User: A phenylalanine sits in a loop of my target, a Streptomyces contact-dependent growth inhibition system immunity protein. How does this nanobody meet it?

Target: MRVPLGELSAADLRTLLSRQVALPYVLPFAVRLLIEEPLLDACFYEGDLLLAAVNAPASAWALLPEPGARLRAVITTLPEAMVAGLTRGAAEDLARFVARPEMLR

Starting nanobody: QVQLVETGGGLVQAGGSLRLSCAASGNTLNNYTVGWFRQAPGKQRELVAAIKVDGRTNYADSVKGRFTISRDNTKGSVYLQMNSLKPEDTAVYYCAAHDMNYGSPAGDYWGRGTQVTVSS

Predicted starting complex, target first:
């Protein structure tokens, strides 16, 4: 199920992430949706919001240690078979995000 | 690199219809997930409709029953049929396509947009 937060839908969030607009404000809302439905299809494909979020610049995530930690926890609980079913390169992108040391502290 | 070209925008009276077309310059959209987005002045760009490679569609609630997204795999194009247009449908309409070989927004391609203006 896809439930927009306030006035922004999952598709709106994915679009803003793609355009790198207002990332410190957008990323926490995206994390709230991804906690509930990690592989939601916001507009293009299953997992597209998740992958847009993890591909946001490290500088944006550095401002957001708590949302980053919450998203890392979600990713580490995803079954490996579900990750393997995503788009090409998804597993590598997710692994890179989880391995970022600045996100733990 | 994919260049998307939107056509079919213009001025129309409320209650009227327009058909938008999206094509890739020198390529086909058959293997892309394609979406139509719109942006009114002072508002965020929002998804209107999307069509997957396998033909599955989804629509914003505000356009359900009035707009239809479709693809023509022979021409390699995607269309948005807009019926029962309202002044609140006034916006620049953008075609976007996603290359399914990428999991990230790097696979996103955007057109330059076409203006749709609905007069009361």
């Amino acid at each position: 199920m896809r439930v927009p937060l306030g006035e922004l839908s999952a598709a709106d969030l994915r679009t803003l992430l793609s355009r790198q607009v207002a990332l410190p404000y957008v990323l926490p809302f995206a994390v709230r949706l991804l906690i509930e439905e990690p592989l939601l299809d916001a507009c293009f494909y299953e997992g597209d919001l998740l992958l847009a979020a993890v591909n946001a610049p490290a500088s944006a995530w550095a401002l957001l240690p708590e949302p980053g930690a919450r998203l890392r926890a979600v990713i580490t609980t995803l079954p490996e078979a579900m990750v393997a079913g995503l788009t090409r390169g998804a597993a590598e992108d997710l692994a890179r995000f989880v391995a970022r040391p600045e996100m733990l502290r | 690199q994919v260049q998307l070209v939107e056509t079919g925008g213009g001025l129309v009276q409320a209650g009227g219809s327009l058909r938008l077309s999206c094509a890739a310059s020198g390529n086909t959209l058959n293997n892309y997930t394609v979406g139509w987005f719109r942006q009114a002045p002072g508002k965020q760009r929002e998804l209107v409709a999307a069509i997957k490679v396998d033909g599955r569609t989804n629509y914003a609630d505000s356009v359900k029953g009035r707009f239809t997204i479709s693809r023509d795999n022979t021409k390699g194009s995607v269309y948005l049929q807009m019926n029962s247009l309202k002044p609140e449908d006034t916006a620049v309409y953008y075609c976007a396509a996603h290359d399914m070989n990428y999991g990230s927004p790097a696979g996103d391609y955007w057109g330059r947009g076409t203006q749709v203006t609905v007069s009361s």

Model: Numbering sequentially along each chain, without an antibody scheme, that is target Phe44. Binder Thr33 (CDR1), Phe37 (framework), Lys52 (CDR2) and His98 (CDR3) surround it, while CDR3 also reaches the target's helices. Nothing here is measured in a lab: both the structures and the effects of changes are computed predictions.

User: Binder Thr33 touches target Phe44, and binder His98 touches target Phe44 and Tyr45. Is p.Thr33Leu + p.His98Leu predicted to hold on as well as the start?

Model: No, far less well, and the start remains the incumbent, our best design so far. No reliable binding arrangement emerges. The leucines may fit poorly around the aromatic rings, but neither is tested alone.

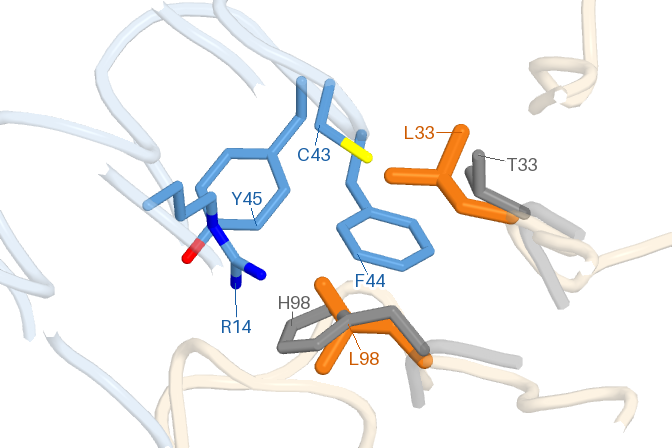
Binder p.His98Leu + p.Thr33Leu near target Phe44 and Tyr45, with old side chains gray, new ones orange and target residues blue. The close-ups each come from a single predicted structure, whose polar contacts are dashed; the text goes by what most predictions agree on, which may be fewer bonds.

User: Binder Gly35 grazes target Phe44, Asn101 hydrogen-bonds to target Arg88, and Ser104 touches target Asn55. Is predicted binding preserved, improved or reduced following p.Gly35Val + p.Asn101Gln + p.Ser104Ile?

Model: Roughly preserved, so the incumbent stays. The pose shifts: Val35 meets target Cys43 and Phe44, and Ile104 meets target Arg14, Leu51 and Ala52. Hydrogen bonds to target Arg88 and Tyr45 disappear, perhaps offsetting the added packing.

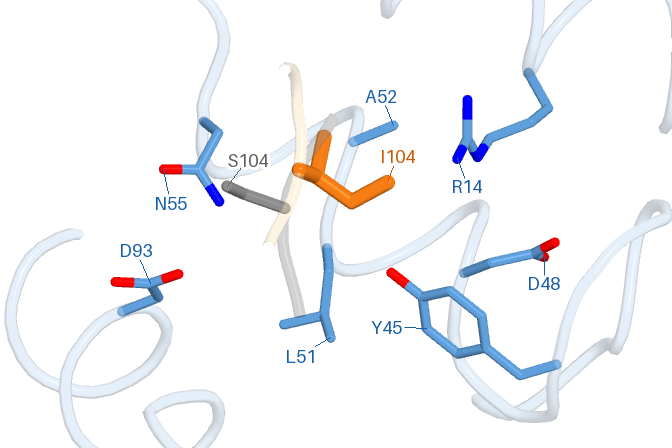
Binder p.Ser104Ile among target Arg14, Leu51, Ala52 and Asn55.

User: Binder Thr33 rests against target Phe44, Met100 against target Tyr45, and Asn101 bonds to target Arg88. Is p.Thr33Val + p.Met100Ala + p.Asn101Ser a poorer predicted binder than the incumbent?

Model: Yes, poorer, and it is dropped. Val33 keeps its contact, but Ala100 only brushes target Thr87, and Ser101 scarcely reaches target Arg88. Target Tyr45 loses both the methionine and its hydrogen bond to binder Gly103's backbone, which plausibly contributes.

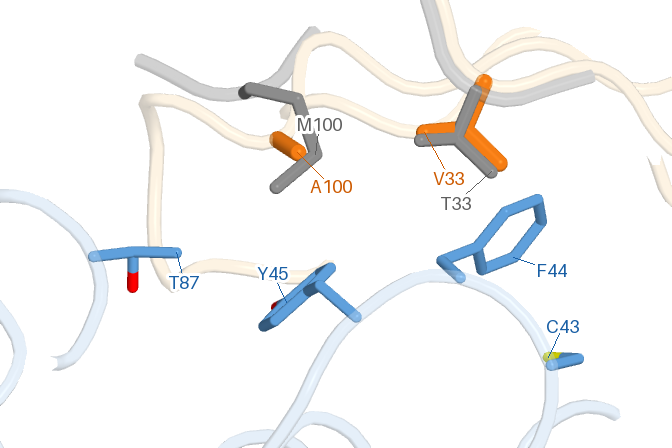
Binder p.Thr33Val + p.Met100Ala beside target Phe44, Tyr45 and Thr87.

User: Binder Gly35 skims target Phe44, Asn101 bonds to target Arg88, and Gly103's backbone bonds to target Tyr45. Does p.Gly35Thr + p.Asn101Gly + p.Gly103Leu leave predicted affinity intact?

Model: Predicted affinity actually increases, making this mutant the incumbent. Thr35 hydrogen-bonds to target Cys43's backbone and packs against target Phe44, Leu103 meets target Gly89, and Gly101 has no lasting contact. Target Phe44 trades binder Phe37 for Ala96, and its backbone gains a bond to binder Thr33. Threonine probably suits this loop by offering both a hydroxyl and a methyl in little space, though no change can take sole credit.

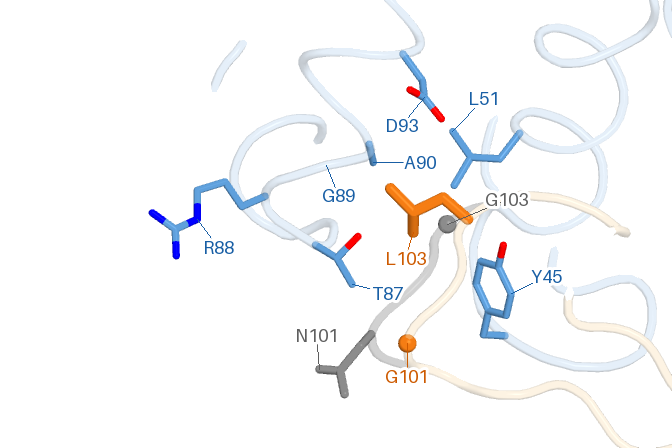
Binder p.Gly103Leu + p.Asn101Gly near target Tyr45, Arg88 and Gly89.

User: Binder Ala96 contacts target Phe44, which Ala97 just grazes. Binder Asp108 forms a salt bridge with target Arg14 and a hydrogen bond with target Ser18. Is p.Ala96Pro + p.Ala97Val + p.Asp108Ala expected to hold on as well as the new incumbent?

Model: No, much less well, with no dependable pose, so it is discarded. Alanine cannot pair with arginine, and proline may distort the base of CDR3.

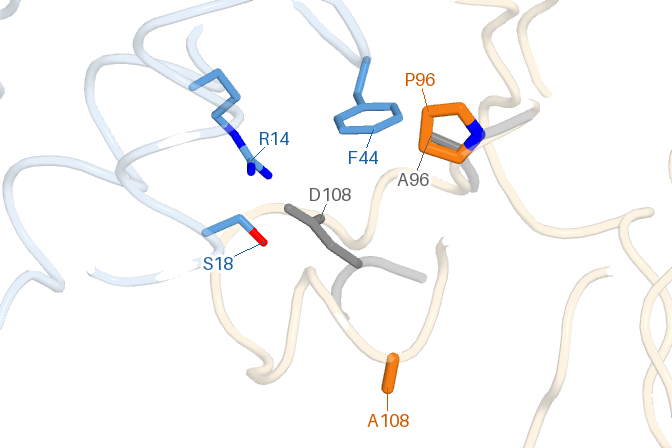
Binder p.Asp108Ala + p.Ala96Pro overlaid on the incumbent's pose, with target Arg14, Ser18 and Phe44.

User: Binder Lys52 pairs with target Asp41 and touches target Phe44, Pro105 lies against target Ser18 and Ala52, and Asp108 engages target Arg14 and Ser18. Does p.Lys52Gly + p.Pro105Ser + p.Asp108Leu preserve, improve or reduce modelled binding?

Model: It reduces it greatly, and the incumbent stands. The mutant cannot be placed with confidence. Removing the binder's charged partners for target Asp41 and Arg14 is a likely cause.

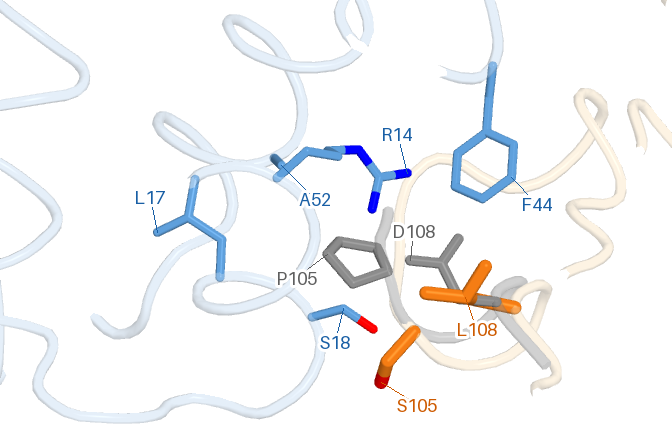
Binder p.Pro105Ser + p.Asp108Leu overlaid on the incumbent's pose, with target Arg14, Ser18 and Ala52.

User: Binder Thr33 and Ala96 flank target Phe44, while Pro105 meets target Ser18 and Ala52. Is p.Thr33Phe + p.Ala96Leu + p.Pro105Trp predicted to be a poorer binder?

Model: Yes, far poorer, and it is not kept. There is no trustworthy pose to inspect, but every change adds bulk where the surfaces already meet, which suggests crowding.

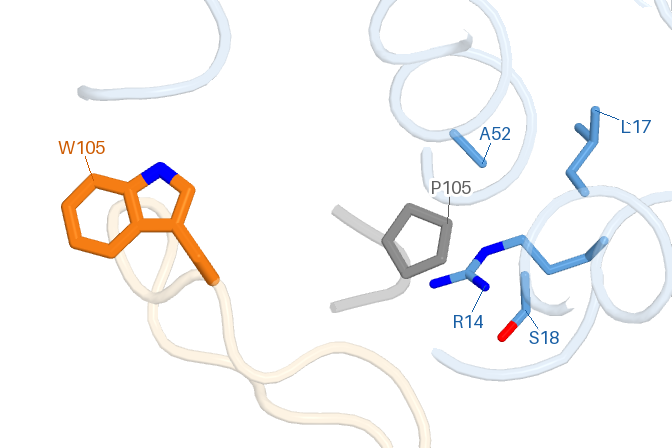
Binder p.Pro105Trp superimposed on the incumbent's pose, near target Leu17, Ser18 and Ala52.

User: Binder Thr33 bonds to target Phe44's backbone, and Pro105 sits against target Ser18 and Ala52. Does p.Thr33Trp + p.Pro105Ser leave computed affinity intact?

Model: No, it drops sharply, and the incumbent remains. No convincing complex forms. Tryptophan may be too large beside the target loop, while serine gives up proline's rigidity and nonpolar surface.

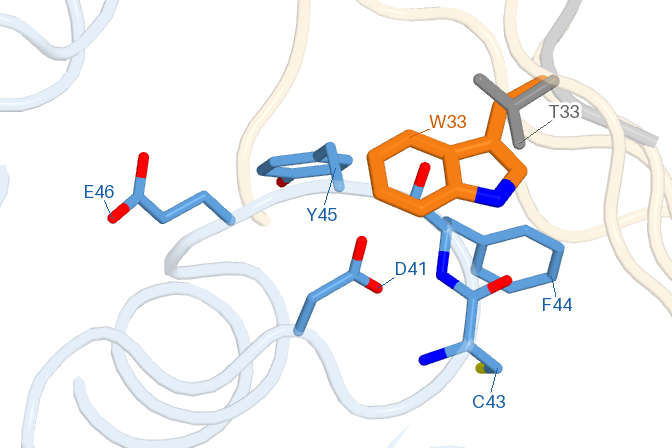
Binder p.Thr33Trp superimposed on the incumbent's pose, near target Asp41, Phe44 and Tyr45.

User: Binder Thr35 bonds to target Cys43 and touches target Phe44. Binder Ala50 and Tyr102 graze target Cys43 and Tyr45, respectively. With p.Thr35Ala + p.Ala50Ile + p.Tyr102Thr, is the binder predicted to become less sticky?

Model: Yes, less sticky, so the incumbent stays. Ile50 now presses on target Cys43, but Ala35 hardly reaches it, and Thr102 has no steady partner. Binder Lys52 and Ala96 stop packing against target Phe44. New hydrogen bonds from binder Lys52 and Leu103 apparently fail to make up for the lost hydroxyl and looser packing.

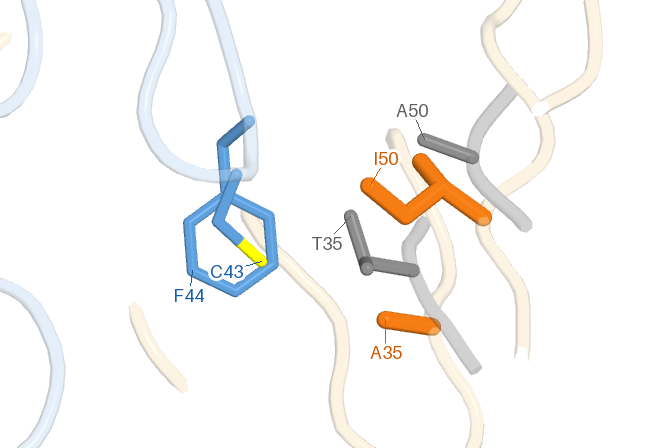
Binder p.Thr35Ala + p.Ala50Ile beside target Cys43 and Phe44.

User: Binder Ala50 lightly contacts target Cys43, and Pro105 rests on target Ser18 and Ala52. Is predicted binding preserved, improved or reduced following p.Ala50Val + p.Pro105Met?

Model: Greatly reduced, and the mutant is set aside. Its placement is uncertain. A long, flexible methionine may be a poor substitute for compact proline against the helices, though valine could also contribute.

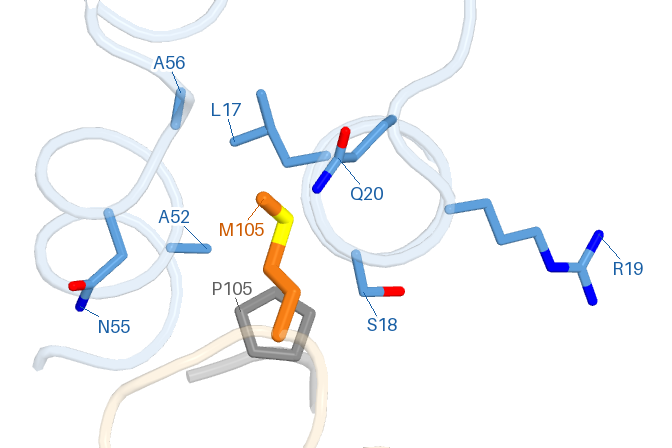
Binder p.Pro105Met near target Ser18, Ala52 and Asn55.

User: Binder Thr33 and Ala96 border target Phe44, and Asp108 pairs with target Arg14. Is p.Thr33Phe + p.Ala96Ile + p.Asp108Ser predicted to hold on as well as the incumbent?

Model: No, far less well, so nothing carries forward. Without a reliable pose, I can only infer crowding around the target's phenylalanine, compounded by loss of the salt bridge.

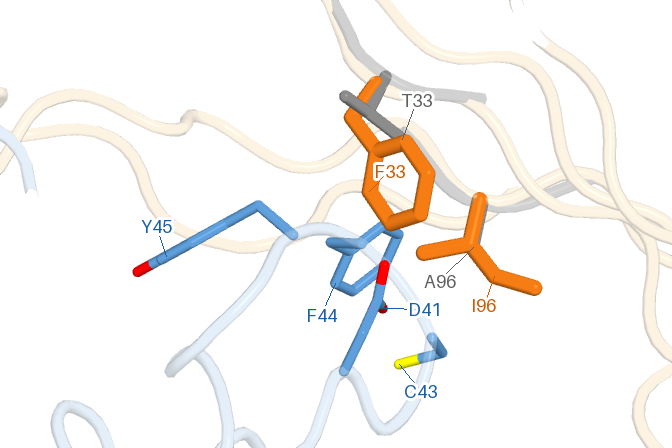
Binder p.Thr33Phe + p.Ala96Ile laid over the incumbent's pose, with target Cys43, Phe44 and Tyr45.

User: Binder Thr35 bonds to target Cys43's backbone, and Pro105 touches target Ser18 and Ala52. Does p.Thr35Asp + p.Pro105Asn preserve, improve or reduce expected binding?

Model: It reduces it severely, leaving no credible pose, and the incumbent holds. Burying aspartate's charge beside target Phe44 is probably costly, and losing proline may loosen CDR3.

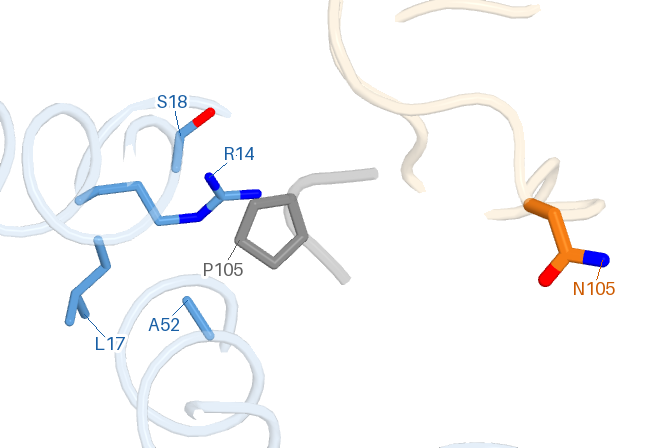
Binder p.Pro105Asn laid over the incumbent's pose, with target Arg14, Ser18 and Ala52.

User: Binder Thr33, Met100 and Leu103 contact target Phe44, Tyr45 and Gly89, respectively. Is p.Thr33Leu + p.Met100Trp + p.Leu103Glu a poorer binder in the predictions?

Model: Yes, much poorer, and it is dropped. No clear docking arrangement appears. Leucine lacks threonine's hydroxyl, tryptophan adds bulk, and glutamate puts charge at a nonpolar contact; any of these could matter.

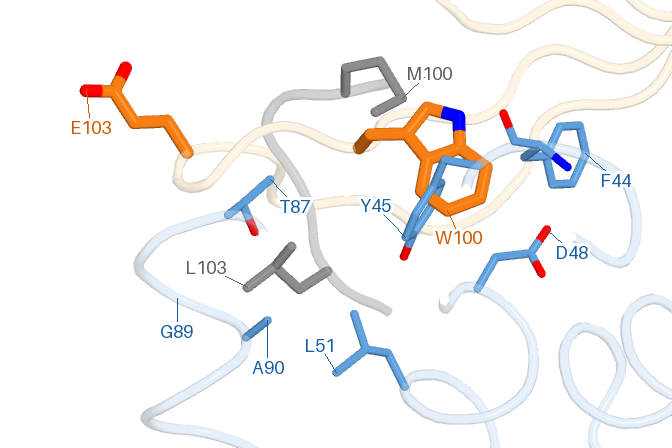
Binder p.Met100Trp + p.Leu103Glu overlaid on the incumbent's pose, with target Tyr45, Asp48 and Gly89.

User: Binder Thr35 engages target Cys43 and Phe44, Ala97 brushes target Phe44, and Asp108 bonds to target Arg14 and Ser18. Does p.Thr35Leu + p.Ala97Val + p.Asp108Gly leave predicted affinity intact?

Model: No, it falls steeply, and the incumbent is unchanged. The pose is unresolved, plausibly because polar anchors to both the target's loop and its helix disappear together.

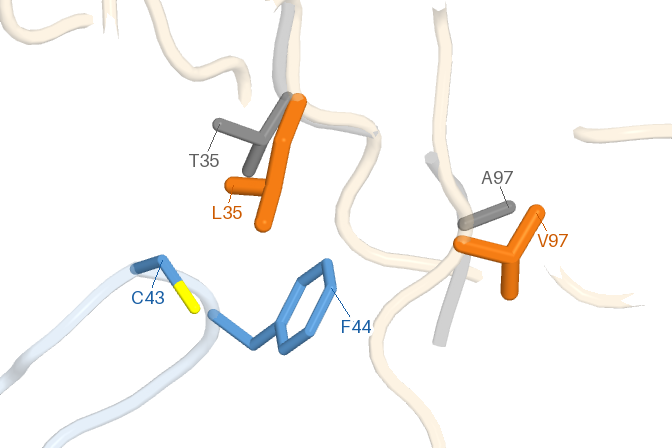
Binder p.Thr35Leu + p.Ala97Val overlaid on the incumbent's pose, with target Cys43 and Phe44.

User: Binder Thr35 hydrogen-bonds to target Cys43, and Lys52 forms a salt bridge with target Asp41. With p.Thr35Ile + p.Lys52Gln, is the binder expected to become less sticky?

Model: Yes, far less sticky, with no dependable placement, so neither change is kept. Isoleucine retains threonine's branching without its hydroxyl, and glutamine lacks lysine's charge, suggesting that a similar shape is not enough here.

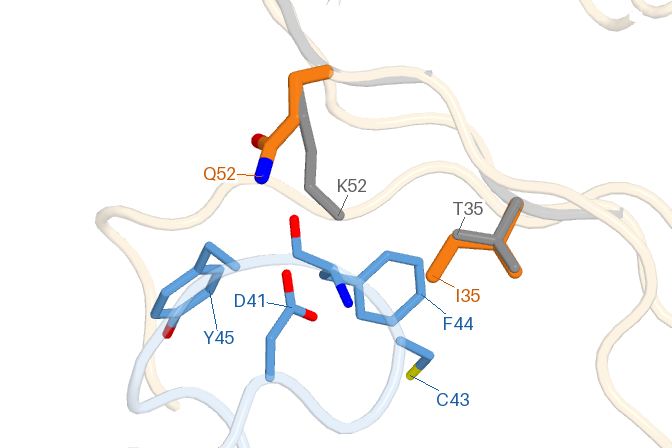
Binder p.Lys52Gln + p.Thr35Ile superimposed on the incumbent's pose, near target Asp41, Cys43 and Phe44.

User: Binder Ala50 just reaches target Cys43, and Tyr102 skims target Tyr45. Is p.Ala50Ile + p.Tyr102Phe predicted to hold on as well as before?

Model: No, much less well, and the incumbent stays. No reliable pose emerges, which such faint contacts do not explain. Binder Ile50 was accommodated earlier alongside Ala35, so it may have less room with Thr35.

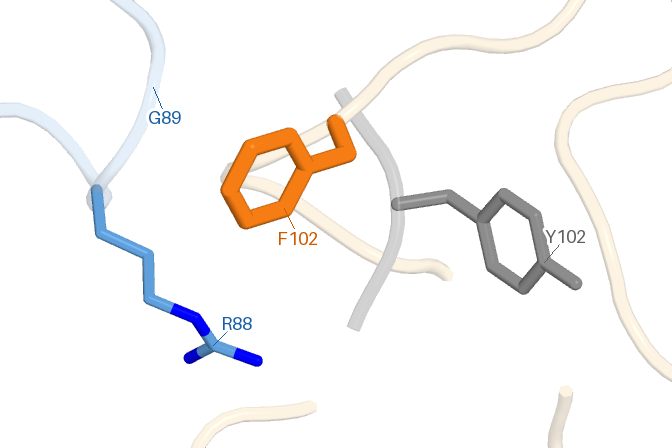
Binder p.Tyr102Phe near target Arg88 and Gly89.

User: Binder Thr33 touches target Phe44 and bonds to its backbone, while Leu103 meets target Gly89. Is predicted binding preserved, improved or reduced following p.Thr33Ser + p.Leu103Val?

Model: Improved, and this mutant becomes the incumbent. Ser33 keeps threonine's interactions, and Val103 touches target Leu51 as well as Gly89. In the binder's framework, Gln44 gains contact with target Val3 and a hydrogen bond to target Glu7's backbone, while Leu47 leaves target Ala11. The smaller side chains may let the surfaces settle together, though their effects cannot be separated.

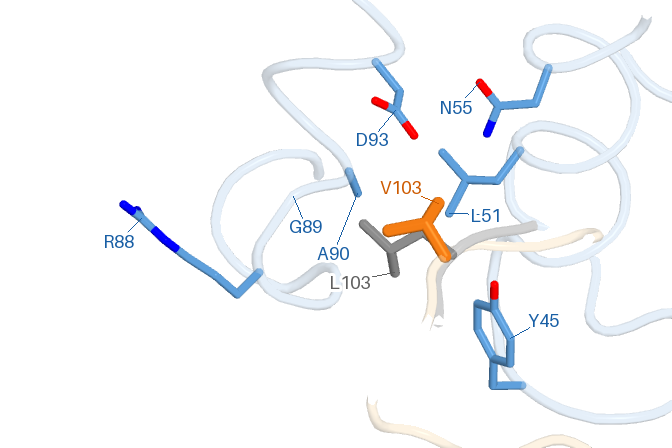
Binder p.Leu103Val among target Tyr45, Leu51 and Gly89.

User: Binder Thr35 bonds to target Cys43, and Asp108 to target Arg14 and Ser18. Is p.Thr35Leu + p.Asp108Tyr a poorer predicted binder than this incumbent?

Model: Yes, far poorer, and it is discarded. It has no convincing pose, probably because bulkier side chains replace a hydrogen-bonding hydroxyl and a paired charge.

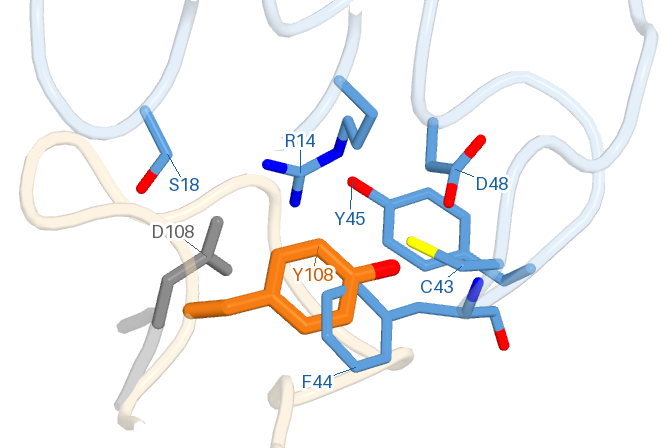
Binder p.Asp108Tyr laid over the incumbent's pose, with target Arg14, Ser18 and Phe44.

User: Which design is best overall?

Model: The one carrying p.Thr33Ser + p.Gly35Thr + p.Asn101Gly + p.Gly103Val. It is predicted to bind far better than the start, with a confidently modelled interface.

Final nanobody: QVQLVETGGGLVQAGGSLRLSCAASGNTLNNYSVTWFRQAPGKQRELVAAIKVDGRTNYADSVKGRFTISRDNTKGSVYLQMNSLKPEDTAVYYCAAHDMGYVSPAGDYWGRGTQVTVSS

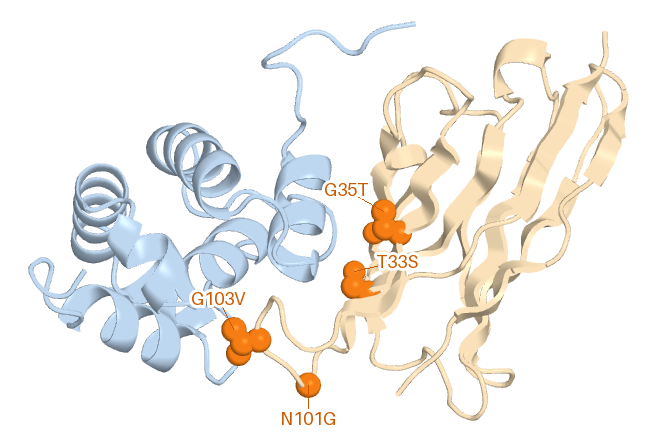
The whole final complex, with the target pale blue, the binder pale orange and side chains that differ from the start as orange spheres.

User: What does this target want from a binder?

Model: The predictions favor small hydroxyl side chains at binder positions 33 and 35, bonding to the backbone of target Phe44 and Cys43. Binder Ala96, His98 and Met100 supply packing around target Phe44 and Tyr45. They also favor complementary charges: binder Lys52 for target Asp41, and binder Asp108 for target Arg14. Compact nonpolar residues suit the helices, with binder Val103 against target Leu51 and binder Pro105 against target Ser18 and Ala52. The hydrogen bond to target Arg88 appears dispensable.

They disfavor bulk at binder positions 33, 35, 50 and 96, charge at 35, removal of either salt bridge, and replacement of Pro105. Because every mutant combines changes, each of these preferences is an inference from the overall pattern.